Scientist: What are the two sequences?

Colleague: The target is an invasion associated locus B family protein from Pseudovibrio sp. POLY-S9, possibly one domain of it.
Target: MHSFFQHNFCYITRAKSLIALLLFCTSASAQENPSDTLKSQSDWQILCDSPNQAVQTRQNCRMSQTLVDQEQARSLLVARVFAGKQPSLLIQTPLQVFVKAGVVVQVDKGKRYAFAYEFCNTEGCFAGIPLPASLLNSFKRGKTAVFRIQDTQGNQAGFDISLKGFTKTYKELMQKQ
The binder is a 78-residue helical minibinder.
Starting binder: MRFRIANGLRMTYSEFLRFLPILMSYRREEREIRRRARRSSPSAAARAIRAAQEEYREEIGDSPAALSAFEEFVAEQQ

Here is the predicted structure of the unmutated complex.
């Protein structure tokens, strides 16, 4: 690959990281104007189920963010937040984790919170914590939540979860309860 | 796993993801009630635990698989 095409691609990417943003915007706003970009979505997505087809207004909703390994086309970590009676955080990790080490979360330079795995299945290992007010507030005010785990070899992995739009999306999640 | 799919009913993955946080919250509340009960009446603690179980059954709602798993968990705590 040699020609104008490759050169142009690298040039655009390096000179204007906003060009990747622009391509993102064009796909998301096929008919929209600049005001749509000012309303850009949270990095969190609300996902809802309808387990009872007879009750159309009943929604089982959560907000989610997935980190994907693009080279392997697989999930690295899924963070889920539930609003319910007790707000909760559920983290899904890959298999082959050191279960006794649990998961440690830190928002920016704040306090570290440790929590245990509940179980594993073929989809991964699941760790959860009822969200104390202090951690929930940190998610609302912070920029990045870093989740740290250990694998079975003792290696540590950190996963950066964006908190962009967390407060807005969490308010929407509460309204769907 | 303590609430395994051995109850015969297979929750959908979405039902499971909703159920797990509810169960975690119940486990925490039950432990807190029992911790406080060490200095109070055992019958008061039993009533508080039954009341909590009813609240969490309501939160689970109309998911037969999740309710069955919850009842199995509750029975194991007896």
């Amino acid at each position: 690959m040699h020609s104008f095409f490759q050169h142009n691609f690298c040039y655009i990417t390096r000179a204007k990281s906003l060009i990747a943003l622009l391509l993102f915007c064009t796909s998301a706003s096929a008919q929209e104007n600049p005001s749509d970009t000012l309303k850009s979505q949270s990095d969190w997505q609300i996902l809802c189920d309808s387990p009872n087809q007879a009750v159309q207004t009943r929604q089982n909703c959560r907000m989610s963010q997935t980190l994907v390994d693009q080279e392997q086309a697989r999930s690295l970590l899924v963070a889920r937040v539930f609003a319910g009676k007790q707000p909760s955080l559920l983290i899904q990790t890959p298999l082959q984790v050191f279960v006794k080490a649990g998961v440690v979360v830190q928002v920016d330079k704040g306090k570290r919170y440790a929590f245990a795995y509940e179980f594993c299945n073929t989809e991964g290992c699941f760790a959860g914590i009822p969200l104390p007010a202090s951690l929930l507030n940190s998610f609302k005010r912070g920029k990045t939540a870093v989740f740290r785990i250990q694998d079975t070899q003792g290696n540590q992995a950190g996963f950066d979860i964006s908190l962009k739009g967390f407060t807005k999306t969490y308010k929407e999640l509460m309204q769907k309860q | 796993m303590r609430f395994r799919i051995a109850n015969g009913l297979r929750m959908t993955y979405s039902e499971f993801l909703r159920f797990l946080p509810i169960l975690m919250s119940y486990r925490r509340e039950e432990r807190e009630i029992r911790r406080r009960a060490r200095r109070s009446s055992p019958s008061a603690a039993a009533r508080a635990i039954r009341a909590a179980q009813e609240e969490y059954r309501e939160e689970i709602g109309d998911s037969p698989a999740a309710l069955s798993a919850f009842e199995e968990f509750v029975a194991e705590q007896q």

Scientist: Which part of the target matters here?

Colleague: A patch of strands and loops. Target F82, L90, F119, F126, I129 and P130 give it greasy surface, R58, R80 and K85 positive charge, and D49, E118 and E123 negative charge. Poses and binding changes alike come from a structure prediction model and its interface score for each variant; nothing is measured. The model finds no convincing placement for the starting binder, which is the first reference.

Scientist: Trial 1 makes L20->A and R27->M, both on helix 2. Is this a worse binder than the reference, by prediction?

Colleague: Yes, it is predicted to bind worse, so the reference stays. L20 loses bulk and R27 loses its charge, but neither version has a trustworthy pose, so contacts can't explain the drop.

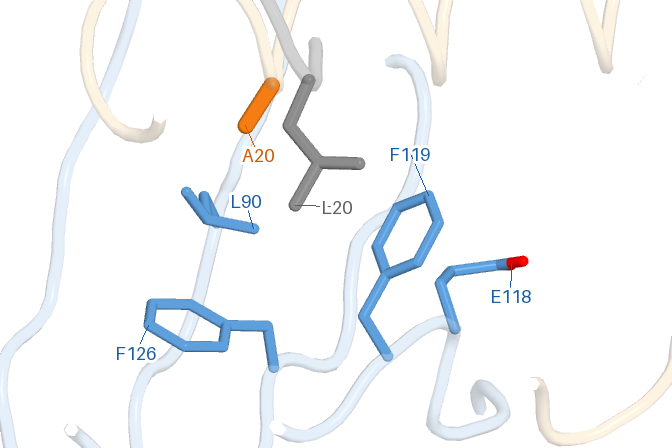
L20->A in close-up, old side chain gray and new one orange, with target L90, E118, F119 and F126 in blue. These views use one predicted model apiece and draw its polar contacts as dashes; only those that persist from model to model count as bonds in the text.

Scientist: Trial 2 makes P21->A and R28->H, again on helix 2. Does predicted binding survive?

Colleague: Yes, and it improves, by the model's estimate. Both replacements enter the reference. A pose now emerges, with A21 against target F82 and H28 against target I129 and P130. Proline fits poorly inside a helix, so losing P21 may help, though the pair isn't separated.

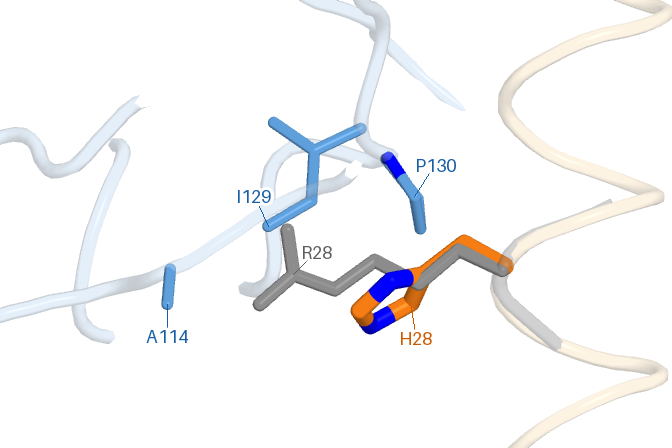
R28->H in close-up, the old binder laid onto the new pose, with target A114, I129 and P130.

Scientist: Trial 3 makes L17->K and R18->Q. Does that give better predicted affinity than the reference has?

Colleague: No, far poorer predicted affinity, and the reference is kept. L17 had been lying against target R62, R80 and L90, and R18 against target F82. Afterwards the pose is lost. A likely reason is that K17 brings positive charge towards two arginines.

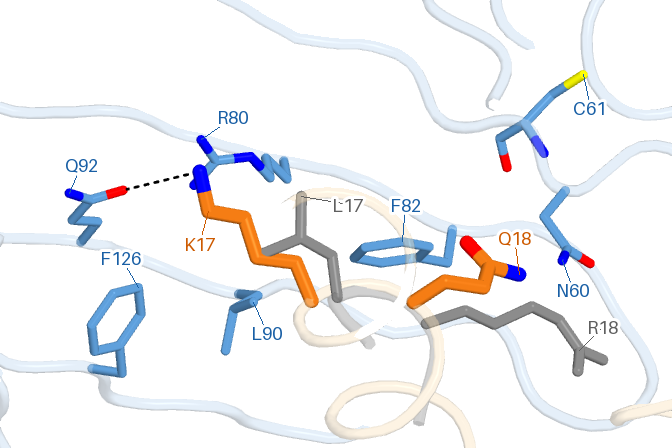
L17->K and R18->Q in close-up, with target N60, C61, R80, F82, L90, Q92 and F126.

Scientist: Trial 4 makes F3->T on helix 1 and E55->D on helix 3. Would that be expected to raise or lower predicted binding?

Colleague: Raise it, most likely, and both are carried forward. Position 3 has no steady contact either way. E55 gives up a hydrogen bond to target Q86 when shortened to D55, but the binder's E59 now bonds to the backbone of target K85 and Q86. That exchange may account for the predicted gain.

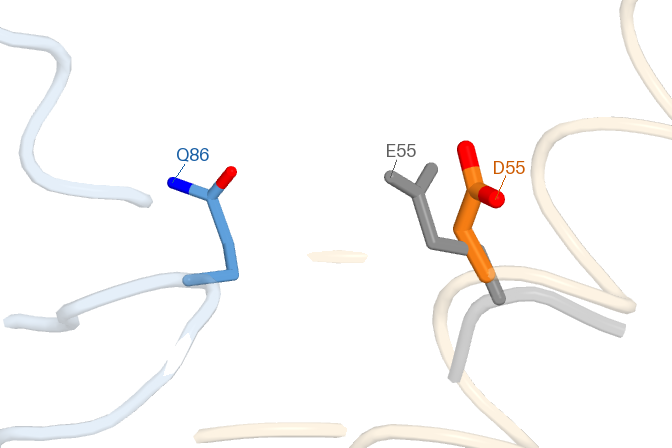
E55->D in close-up, with target Q86.

Scientist: Trial 5 makes Y13->S and F16->L on helix 2. How is predicted binding affected?

Colleague: Negatively, according to the model, so neither is kept. Locally it looks fine: Y13 only grazed target R80, while S13 hydrogen-bonds to target E123, and L16 gains contact with target F119. But the pose shifts, and T12 and S14 lose target D49 while L17 loses target R62. Those losses probably outweigh the gains.

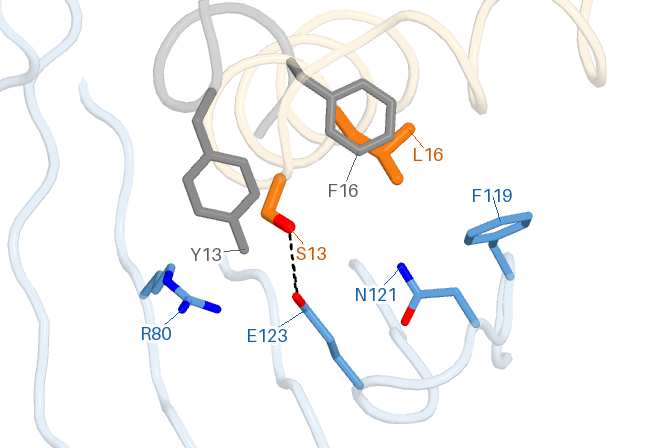
Y13->S and F16->L in close-up, with target R80, F119, N121 and E123.

Scientist: Trial 6 makes M24->V and S25->A. Is the result predicted to be a worse binder than the reference?

Colleague: No, it is predicted to bind better, and V24 and A25 join the reference. M24 had reached across target L90, E118, F119, F126, A127 and G128; V24 sits on target S88, G128, I129 and P130. Position 25 moves from target P130 to Q86. The shifted pose loses the D49 contacts, but A21's backbone now hydrogen-bonds to target S88 and L17 meets target F126. Compact, nonpolar side chains seem to suit this closer fit.

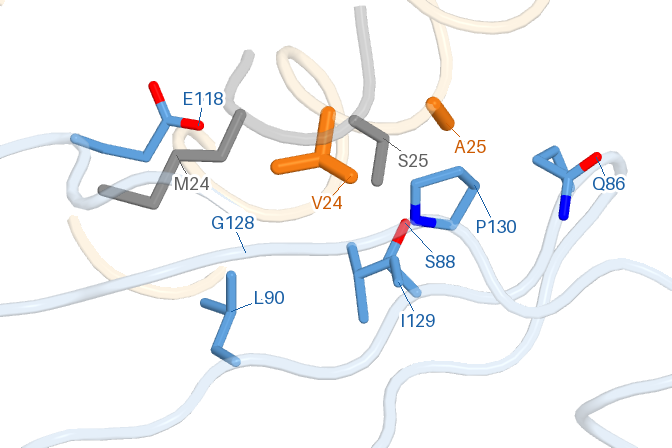
M24->V and S25->A in close-up, with target Q86, S88, L90, E118, G128, I129 and P130.

Scientist: Trial 7 makes E29->W on helix 2 and Y56->W on helix 3. Does predicted binding survive intact?

Colleague: No, it weakens in the prediction, and the reference stands. W56 covers target K85 and Q86 more fully than Y56 did, and E59 regains a bond to the K85 backbone. Against that, E29 had a salt bridge with target K85, which uncharged W29 can't make. That is the likeliest cost.

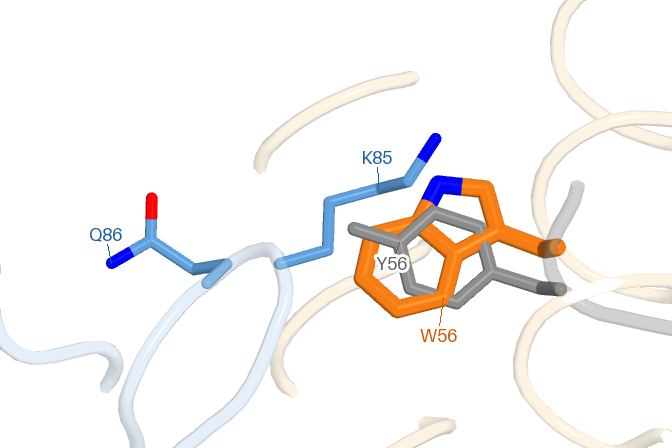
Y56->W in close-up, with target K85 and Q86.

Scientist: Trial 8 makes A21->L and A25->P. Better predicted affinity than the reference?

Colleague: No, much poorer predicted affinity; both are dropped. L21 keeps target F82 but loses L90 and the backbone bond to S88. P25 gives up Q86 for a glancing touch on P130. R31 does pick up a salt bridge with target E118, which isn't enough. Proline inside the helix is a plausible culprit, but the added bulk at 21 can't be ruled out.

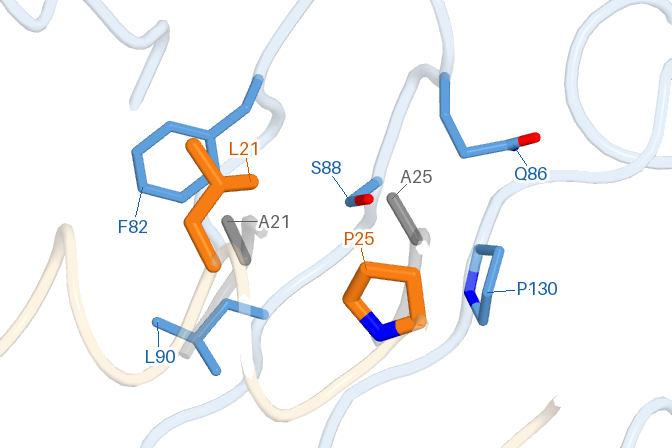
A21->L and A25->P in close-up, with target F82, Q86, S88, L90 and P130.

Scientist: Trial 9 makes F16->K and H28->L. Should that raise or lower predicted binding?

Colleague: Lower it, most likely, and by a lot. The reference is unchanged. F16 had rested on target F119, and H28 on target Q86 and P130; with both replaced, no reliable pose remains. A charged lysine is probably a poor partner for F119, though the share due to H28->L is unknown.

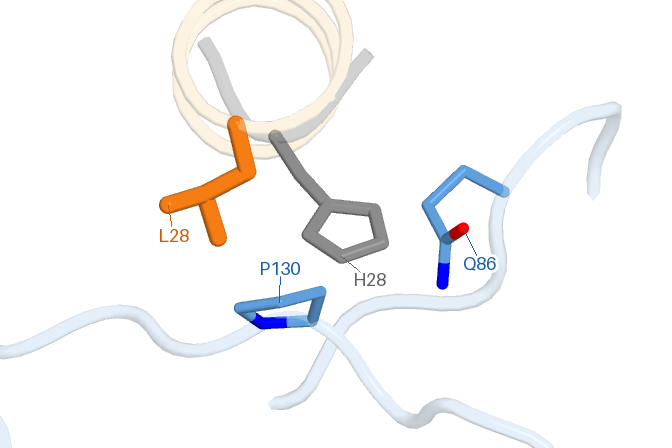
H28->L in close-up, with target Q86 and P130.

Scientist: Trial 10 makes Y13->S, F16->L and L17->Q together. How is predicted binding affected?

Colleague: Positively, according to the model, and all three enter the reference. S13 trades a hydrogen bond to target Q92 for one to E123, and L16 stays on target F119. Q17 still covers target R80 and F126, adds L90, and hydrogen-bonds to R80. An uncharged polar side chain can satisfy an arginine without repelling it, which may be the key. The first two replacements lost in trial 5, but on an earlier reference, so Q17 can't take sole credit.

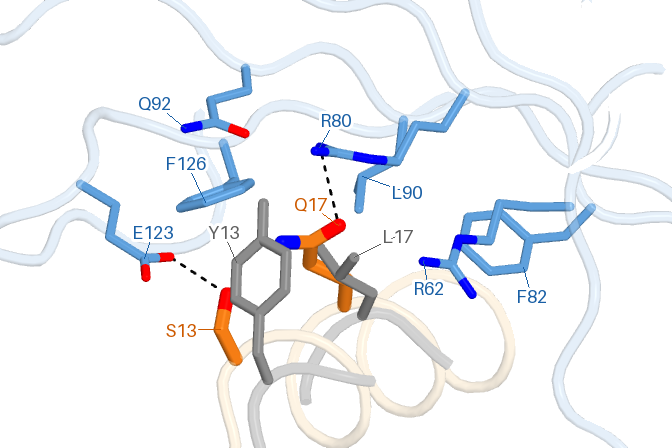
Y13->S and L17->Q in close-up, with target R62, R80, F82, L90, Q92, E123 and F126.

Scientist: Trial 11 makes I5->L on helix 1, S40->T in a loop and E72->R on helix 4. Is this predicted to be a worse binder than the reference?

Colleague: No, it is predicted to bind about the same, and the reference stays. None of the three positions has a steady target contact before or after, which fits the flat result. S14's backbone gains a bond to target N60, with no visible benefit.

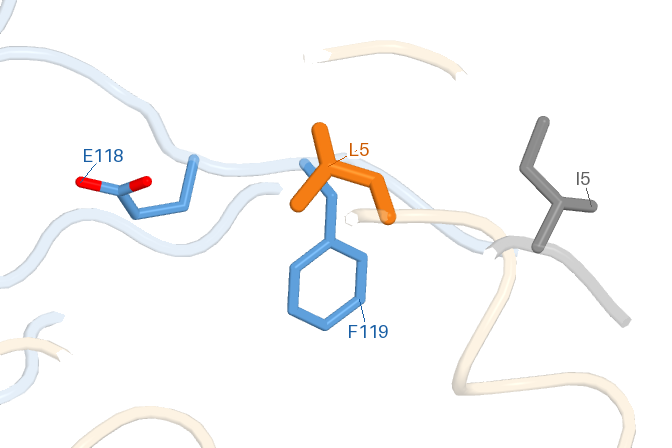
I5->L in close-up, the old binder laid onto the new pose, with target E118 and F119.

Scientist: Trial 12 makes Q17->R, V24->N and D62->K. Does predicted binding survive?

Colleague: No, it weakens drastically in the prediction, and none is kept. Q17's bond to target R80, V24's contacts with S88, G128, I129 and P130, and D62's light touch on V55 all vanish with the pose. R17 puts positive charge beside R80, much as K17 did in trial 3, so repulsion is a fair guess, but three changes are entangled.

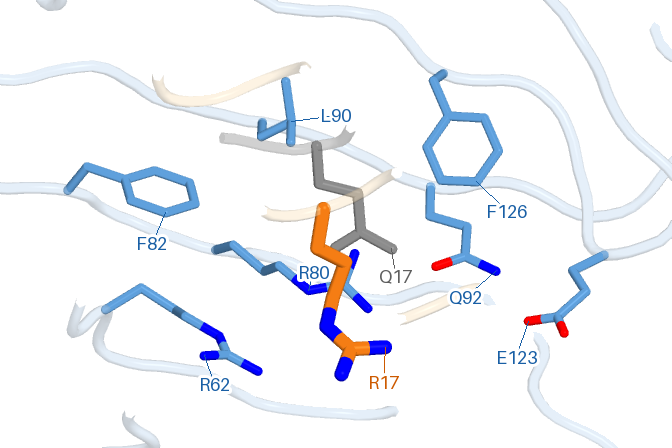
Q17->R in close-up, with target R62, R80, F82, L90, Q92, E123 and F126.

Scientist: Trial 13 makes M1->G at the start of the chain and D62->G in a loop. Better predicted affinity?

Colleague: No, about equal predicted affinity, so the reference is kept. M1 is away from the target, and position 62 only brushes target V55 with either residue. There is little contact to lose.

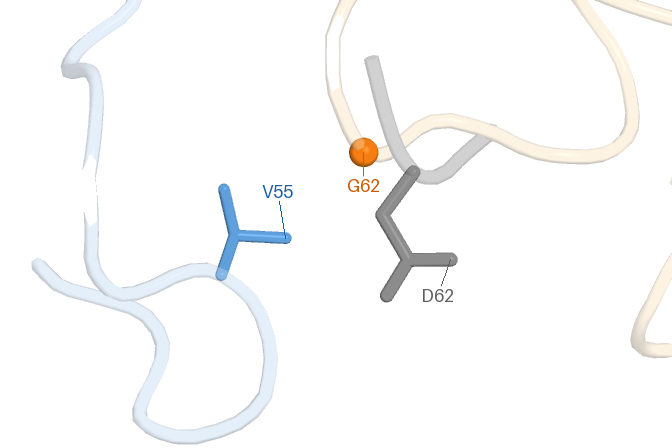
D62->G in close-up, with target V55.

Scientist: Trial 14 makes A21->T, A25->Y and R27->Y. Would that be expected to raise or lower predicted binding?

Colleague: Lower it, most likely, and severely; the reference stands. The binder settles differently. T21 touches target N60 and F82 without the backbone bond to S88, Y25 hydrogen-bonds to target Q177 instead of resting on Q86, and Y27 lies on P130. R27's salt bridge with target E118 is gone, and tyrosine has no charge to replace it. The three effects can't be separated.

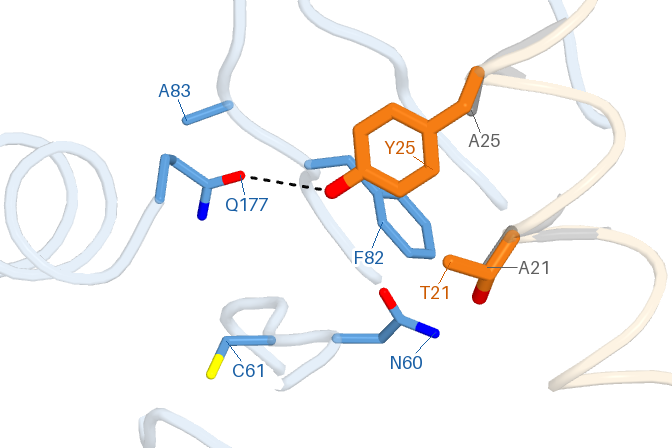
A21->T and A25->Y in close-up, the old binder laid onto the new pose, with target N60, C61, F82, A83 and Q177.

Scientist: Trial 15 makes F19->Y on helix 2 and D62->G again. How is predicted binding affected?

Colleague: It isn't, really, in the model's view, and the reference doesn't change. Position 19 has no steady contact as F or Y, and G62 just grazes target Q56 instead of V55. E29 loses some packing on target K85, at no evident cost.

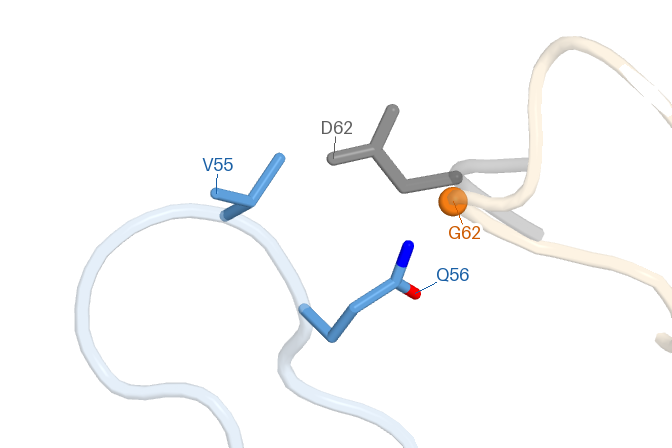
D62->G in close-up, with target V55 and Q56.

Scientist: Trial 16 makes L16->V and Q17->Y. Is this predicted to be a worse binder than the reference?

Colleague: Yes, it is predicted to bind far worse, and both are rejected. V16 still meets target F119. Y17 touches R80, F82, L90 and F126, but its hydrogen bond goes to Q92 rather than R80. Losing the R80 bond may matter, yet the contacts don't explain so large a fall.

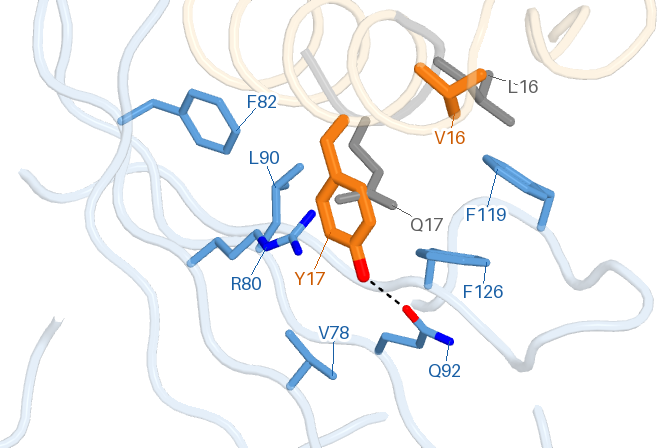
L16->V and Q17->Y in close-up, with target V78, R80, F82, L90, Q92, F119 and F126.

Scientist: So which design finishes best?

Colleague: The one formed in trial 10, predicted to be far better than the start.
Final binder: MRTRIANGLRMTSSELQRFLAILVAYRHEEREIRRRARRSSPSAAARAIRAAQEDYREEIGDSPAALSAFEEFVAEQQ

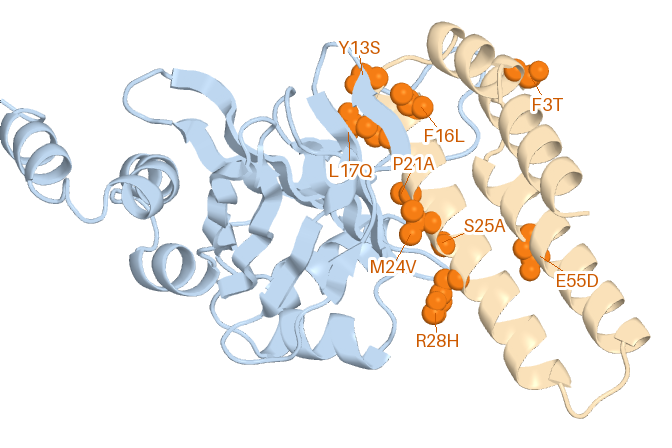
The whole final complex, target pale blue and binder pale orange, with side chains that differ from the start as orange spheres.

Scientist: What does this target want from a binder?

Colleague: The predictions favor one well-seated helix, helix 2, carrying most of the interface. Position 17 is the most telling: Q17 bonds to target R80, while K, R and Y there all appear in trials that fail badly, so positive charge is best avoided. Position 16 should be greasy to meet target F119; L and F both hold that contact, and K sits in a failed pair.

Positions 21, 24 and 25 favor small or compact nonpolar residues: A21 by F82 and S88, V24 by I129 and P130, A25 by Q86. Larger residues at 21 and 25, proline at 25 and asparagine at 24 all occur in losing combinations, so each one's own cost is uncertain.

Charge should be matched at the edges: R27 with target E118, and E29 and D55 with target K85. Trials that remove the charge at 27 or 29 lose, though always alongside other changes. S13 bonding to E123 and H28 against Q86, P130 and P132 also belong to the best design.

Scientist: And where is there freedom?

Colleague: Positions 1, 5, 19, 40 and 72 make no steady contact, and the replacements tried there leave predicted binding about level. So does D62->G. Effort is better spent on helix 2, keeping its contacts together, since a good local contact doesn't rescue a pose that slips elsewhere.